Substitutions in a minibinder against a Pseudomonas prephenate/arogenate dehydrogenase

The target is a prephenate dehydrogenase/arogenate dehydrogenase family protein from Pseudomonas.

Target sequence: MAEVATPLIERLVVVGLGLIGGSFAKGARVSGLCREVVGVDRDPETRRLAVELGVVDRCVAELAEACPGADVIQLAVPILAMERVLADLAALPLQGAILTDVGSAKGNVVRAARQAFAGQSLRFVPGHPIAGSERSGVTAANAALFNRHKVILTPLEETLPADLDKVDRLWRAIGADVEHMTV

Starting binder: GIKIINLTKDLDKLLDKNNFEVLVEYLPKYEIVLIKFKGQIYLEIYKDGDQILFIVLDDVEDKYIKEKQGVKVKYDKKKRKLVLIVKDEQ

All structures and binding outcomes here are computed predictions, and none has been measured.

Trial 1 gives the binder tyrosine in place of Phe20, glycine in place of Pro28 and lysine in place of Asp59. It ranks better. Tyr20 keeps the ring against target Ile152 and Met181 and adds a hydrogen bond to target His128. The two loop substitutions make little or no contact, so the new hydroxyl is the likeliest contributor, though it is not tested alone. All three enter the template, the best design so far, on which each trial builds.

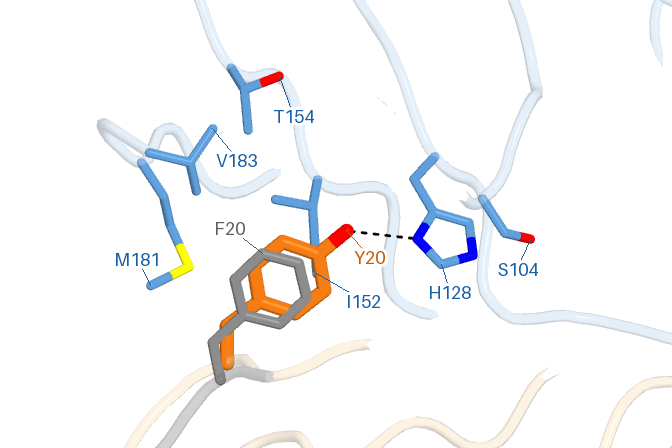
Tyrosine (orange) in place of Phe20 (gray), with target His128, Ile152 and Met181 in blue. Here and below, any dashes link polar atoms that lie close in one sampled model; the discussion ignores those that don't recur across predictions.

Trial 2 puts asparagine in place of Ile35 and methionine in place of Gln51. Predicted binding is much weaker. Asn35 still rests on target His128. Met51 keeps glutamine's contacts with target Leu19 and Ile20 but has no amide to bond to the target's Ala131 backbone, a plausible part of the cost.

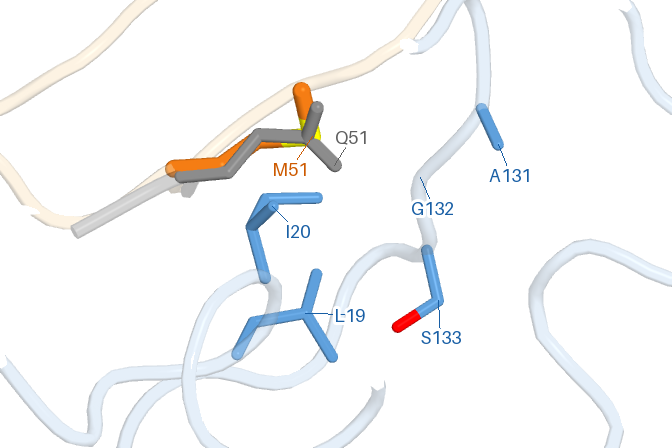
Methionine in place of Gln51, with target Leu19, Ile20 and Ala131.

Trial 3, with glutamine in place of Asp48, valine in place of Gln51 and alanine in place of Lys66, ranks far worse. The short valine retains only target Ile20, giving up hydrogen bonds to target Ala131 and Ser136. Alanine removes the salt bridge to target Glu134, while binder position 48 stays marginal.

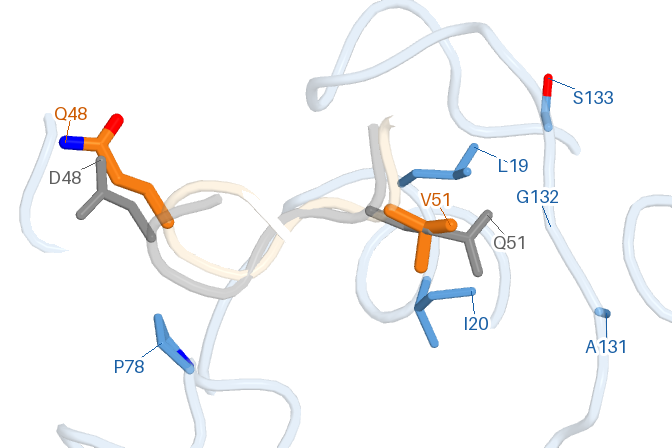
Valine in place of Gln51 and glutamine in place of Asp48, with target Ile20, Pro78 and Ala131.

Trial 4 uses phenylalanine in place of Glu31 and arginine in place of Lys66. The modelled interface deteriorates sharply. Arginine keeps the charge but not the bridge to target Glu134. Phe31 only grazes the target, and binder Val22, Val24 and Tyr26 lose their packing on target Ser104, Ala105 and Ile79, perhaps because the ring crowds their strand.

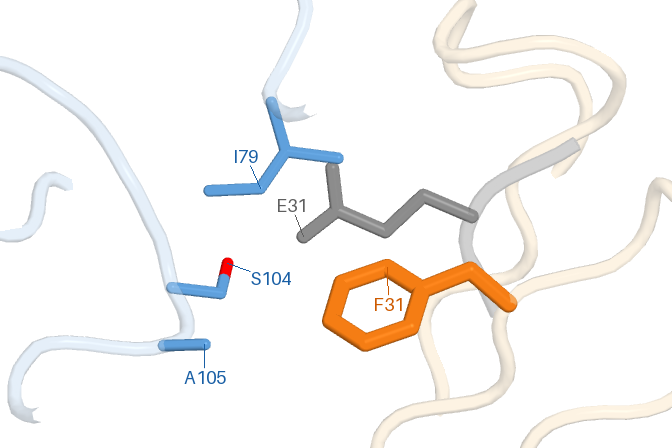
Phenylalanine in place of Glu31, with target Ile79, Ser104 and Ala105.

Trial 5 has phenylalanine in place of Tyr20, glutamine in place of Glu31 and phenylalanine in place of Tyr46. It comes out far behind in the prediction. The hydroxyl bond from binder position 20 to target His128 disappears, although binder Glu44 now bonds to that histidine. The other two positions hardly meet the target, so the contacts do not fully explain so large a drop.

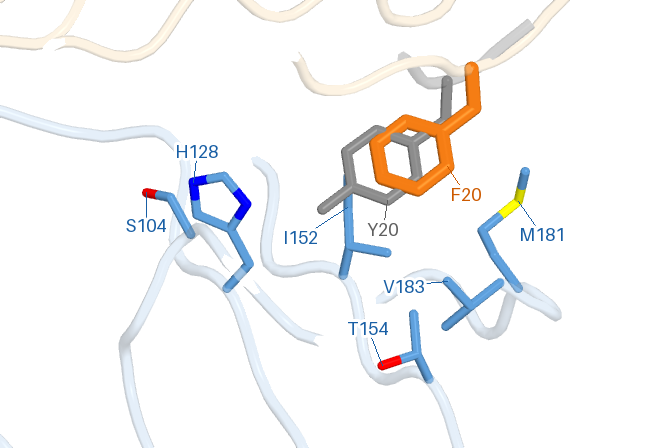
Phenylalanine in place of Tyr20, with target His128, Ile152 and Met181.

Trial 6 puts glutamine in place of Val33 and aspartate in place of Lys38. The ranking is about level, and the template stays. Packing on target Ser104 is lost. Removing Lys38 ends both a salt bridge to target Glu179 and a like-charge approach to target Lys150, effects that may cancel.

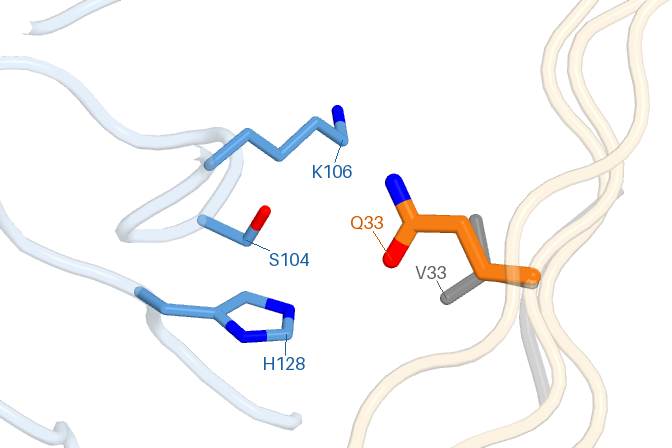
Glutamine in place of Val33, with target Ser104, Lys106 and His128.

Trial 7 combines glycine in place of Asp50, isoleucine in place of Phe54 and proline in place of Lys68. It ranks far worse. In the template, Asp50 accepts hydrogen bonds from the target backbone at Leu19 and Gly137, which glycine cannot reproduce. Proline loses the bond to the target's Glu134 backbone and may distort its own strand. Ile54 still covers target Ile130 through Gly132, making it a less obvious cause.

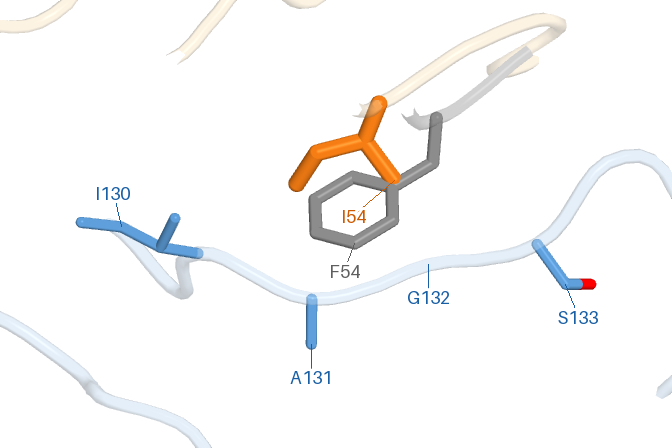
Isoleucine in place of Phe54, with target Ile130, Ala131 and Gly132.

In trial 8, with phenylalanine in place of Gln51 and tyrosine in place of Lys68, predicted binding is far weaker. Tyr68 preserves the bond to the target's Glu134 backbone, but Phe51 loses target Ile20 and the bonds to target Ala131 and Ser136. As with methionine and valine, a nonpolar side chain seems unable to do glutamine's job.

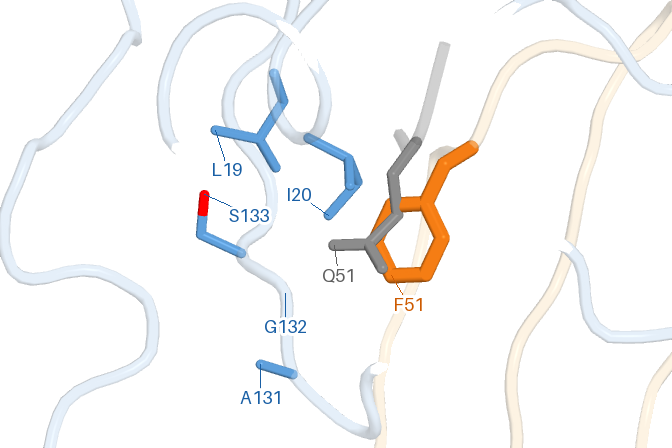
Phenylalanine in place of Gln51, with target Leu19, Ile20 and Gly132.

Trial 9 introduces lysine in place of Tyr26, proline in place of Glu44 and glutamate in place of Asp48. It falls far behind in the prediction. The binder cannot be placed reliably, so its new contacts are unknown. The ring that lies on target Ile79 is gone, and proline within a strand may disrupt the binder's sheet.

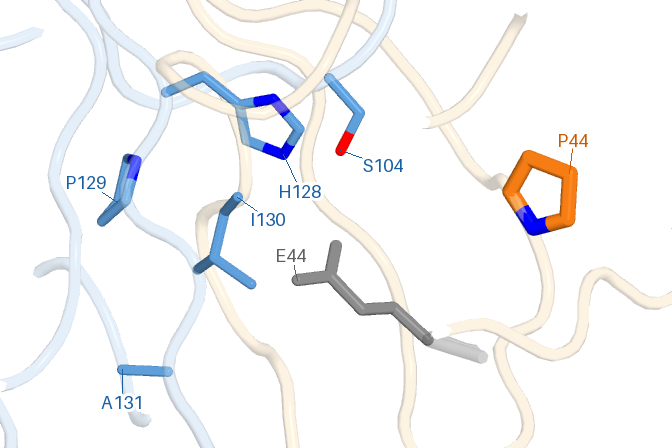
Proline in place of Glu44, overlaid on the template's pose near target Ser104 and His128.

Trial 10, with alanine in place of Tyr20, aspartate in place of Glu31 and methionine in place of Asp48, ranks far worse. No trustworthy arrangement of the complex emerges. Alanine is probably too small to span target His128, Ile152 and Met181 as tyrosine does.

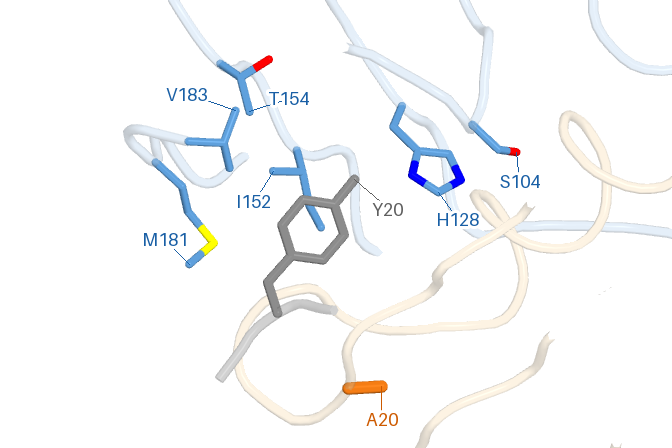
Alanine in place of Tyr20, overlaid on the template's pose near target His128, Ile152 and Met181.

Trial 11 puts tyrosine in place of Glu31 and aspartate in place of Glu44. Predicted binding is much weaker, and the binder's position is uncertain. The shorter acid may not reach target Ser104, and a ring at binder position 31 may crowd its neighbours, as suspected in trial 4.

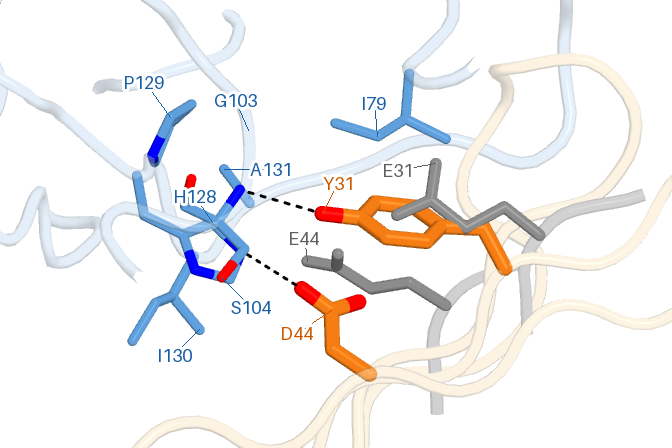
Tyrosine in place of Glu31 and aspartate in place of Glu44, with target Ile79, Ser104 and His128.

Trial 12 has tyrosine in place of Glu44, asparagine in place of Asp50 and arginine in place of Lys68. It ranks far worse. With no dependable model of the complex, explanations are tentative: tyrosine may be too bulky beside target Ser104, and asparagine lacks the charge that suits the target's backbone NH groups at Leu19 and Gly137.

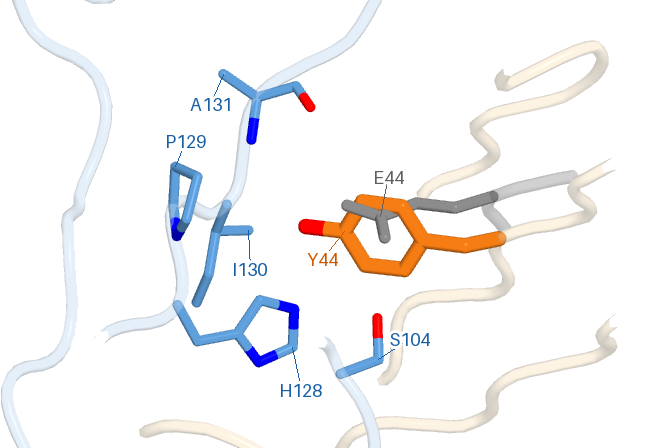
Tyrosine in place of Glu44, with target Ser104, His128 and Pro129.

Trial 13 uses phenylalanine in place of Tyr20, lysine in place of Glu44 and glycine in place of Lys66. The modelled interface deteriorates greatly. Lys44 trades a bond to target Ser104 for one to the target's Pro129 backbone, and Phe20 touches target His128 without bonding to it. Gly66 drops the bridge to target Glu134, though binder Lys68 forms one instead. These mixed changes single out no cause.

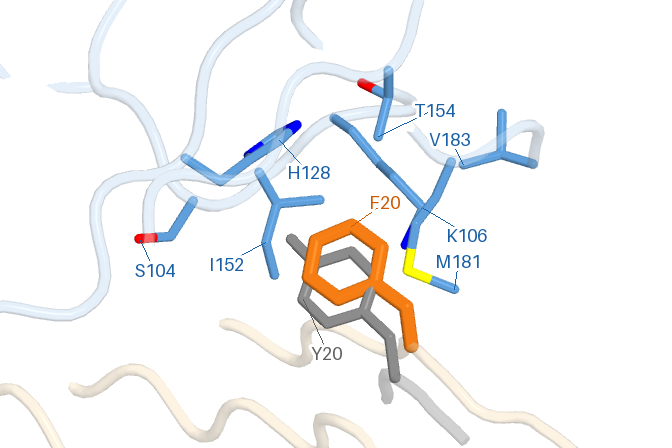
Phenylalanine in place of Tyr20, with target His128, Ile152, Thr154 and Met181.

Trial 14 combines glutamate in place of Asp50, asparagine in place of Lys66 and glycine in place of Lys68. It comes out far behind in the prediction. Glu50 reproduces aspartate's contacts, but neighbouring binder Gln51 leaves target Leu19 and Ile20, possibly displaced by the longer acid. Losing both lysines that hold target Glu134 probably also matters.

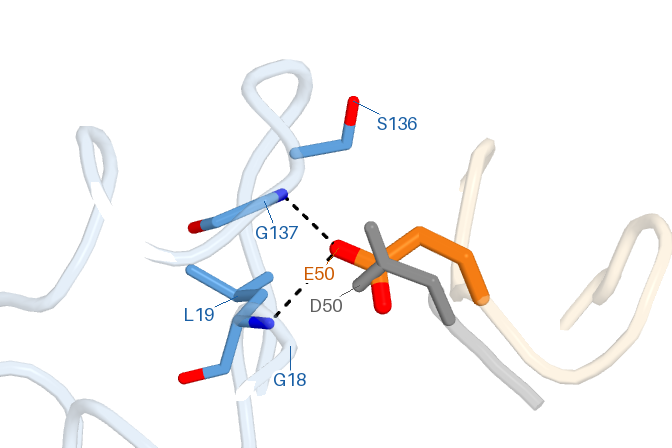
Glutamate in place of Asp50, with target Gly18, Leu19, Ser136 and Gly137.

Trial 15 puts serine in place of each of Glu31, Asp48 and Phe54. Predicted binding is far weaker, with no reliable placement of the binder. Of the three original residues, only Phe54 makes substantial contact in the template, so losing its hydrophobic cover over target Ile130 through Gly132 is the likeliest cause.

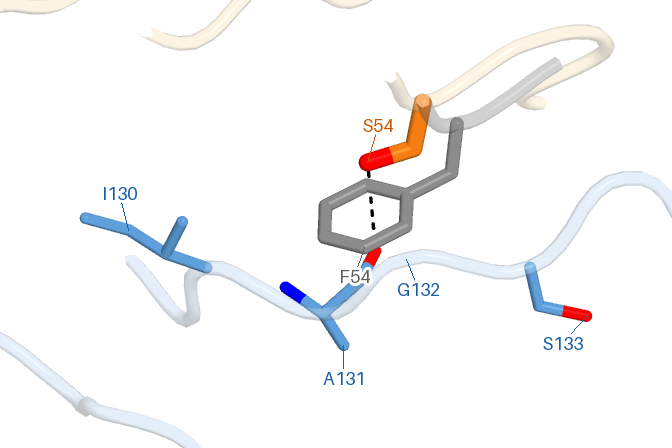
Serine in place of Phe54, with target Ile130, Ala131 and Gly132.

Trial 16 has alanine in place of Val33 and glutamine in place of Glu44. The modelled interface improves. Where Glu44 bonds to target Ser104, Gln44 bonds to target His128 and the backbone of target Pro129 and Ala131. An amide both donates and accepts hydrogen bonds, which probably suits this backbone better than a carboxylate. Ala33 scarcely reaches target Ser104, but binder Val24 now lies against that serine and binder Glu31 bonds to it. Neither substitution is tested alone, and both join the template.

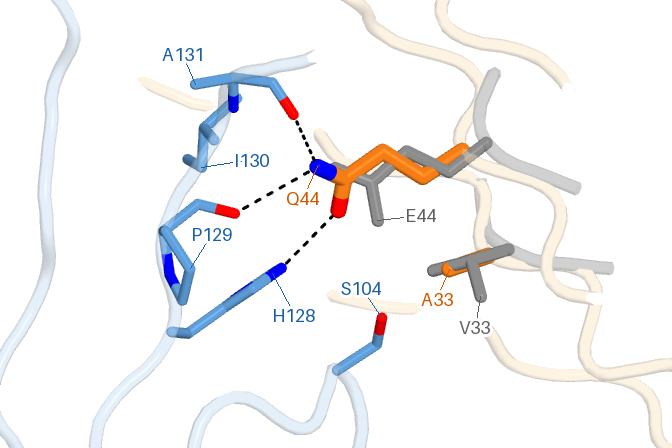
Glutamine in place of Glu44 and alanine in place of Val33, with target Ser104, His128, Pro129 and Ala131.

Trial 17, with isoleucine in place of Lys74 and threonine in place of Lys79, ranks about the same. Neither binder position has a lasting contact with the target before or after, and the template is unchanged.

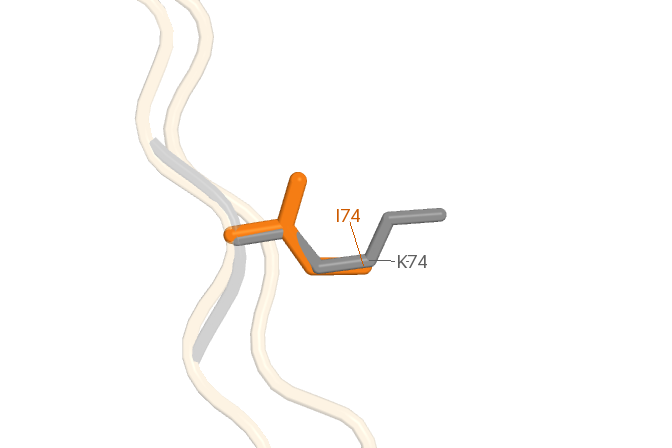
Isoleucine in place of Lys74, with no target residue near enough to show.

The best design comes from trial 16 and ranks far better than the start, with a confidently predicted interface. It carries Tyr20, Gly28, Ala33, Gln44 and Lys59.

Final binder: GIKIINLTKDLDKLLDKNNYEVLVEYLGKYEIALIKFKGQIYLQIYKDGDQILFIVLDKVEDKYIKEKQGVKVKYDKKKRKLVLIVKDEQ

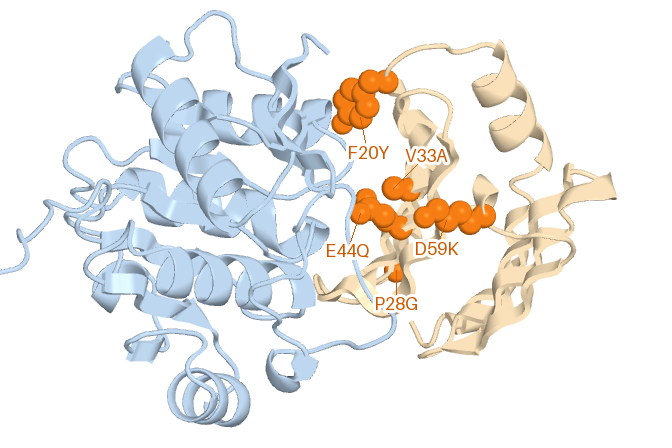
The final complex, with the target pale blue, the binder pale orange and the substituted side chains as orange spheres.

The predictions favor a binder sheet that combines hydrophobic packing with hydrogen bonds to the target's backbone, although every trial changes several residues, so individual preferences remain inferences. Around target His128, they favor tyrosine at binder position 20 and glutamine at 44, accompanied by alanine at 33. The target loops around Gly18, Ala131 and Ser136 suit a short acid at binder position 50 and an amide at 51. Binder Phe37, Tyr42 and Phe54 cover target Ile130, binder Val22, Val24 and Tyr26 meet target Ser104, Ala105 and Ile79, and binder Lys66 and Lys68 hold target Glu134.

On the binder, the predictions argue against nonpolar residues at 51, rings at 31, removing the hydroxyl at 20, a small polar residue at 54, and replacing the lysines at 66 and 68. At 44, proline, aspartate, tyrosine and lysine all occur in designs that rank far worse.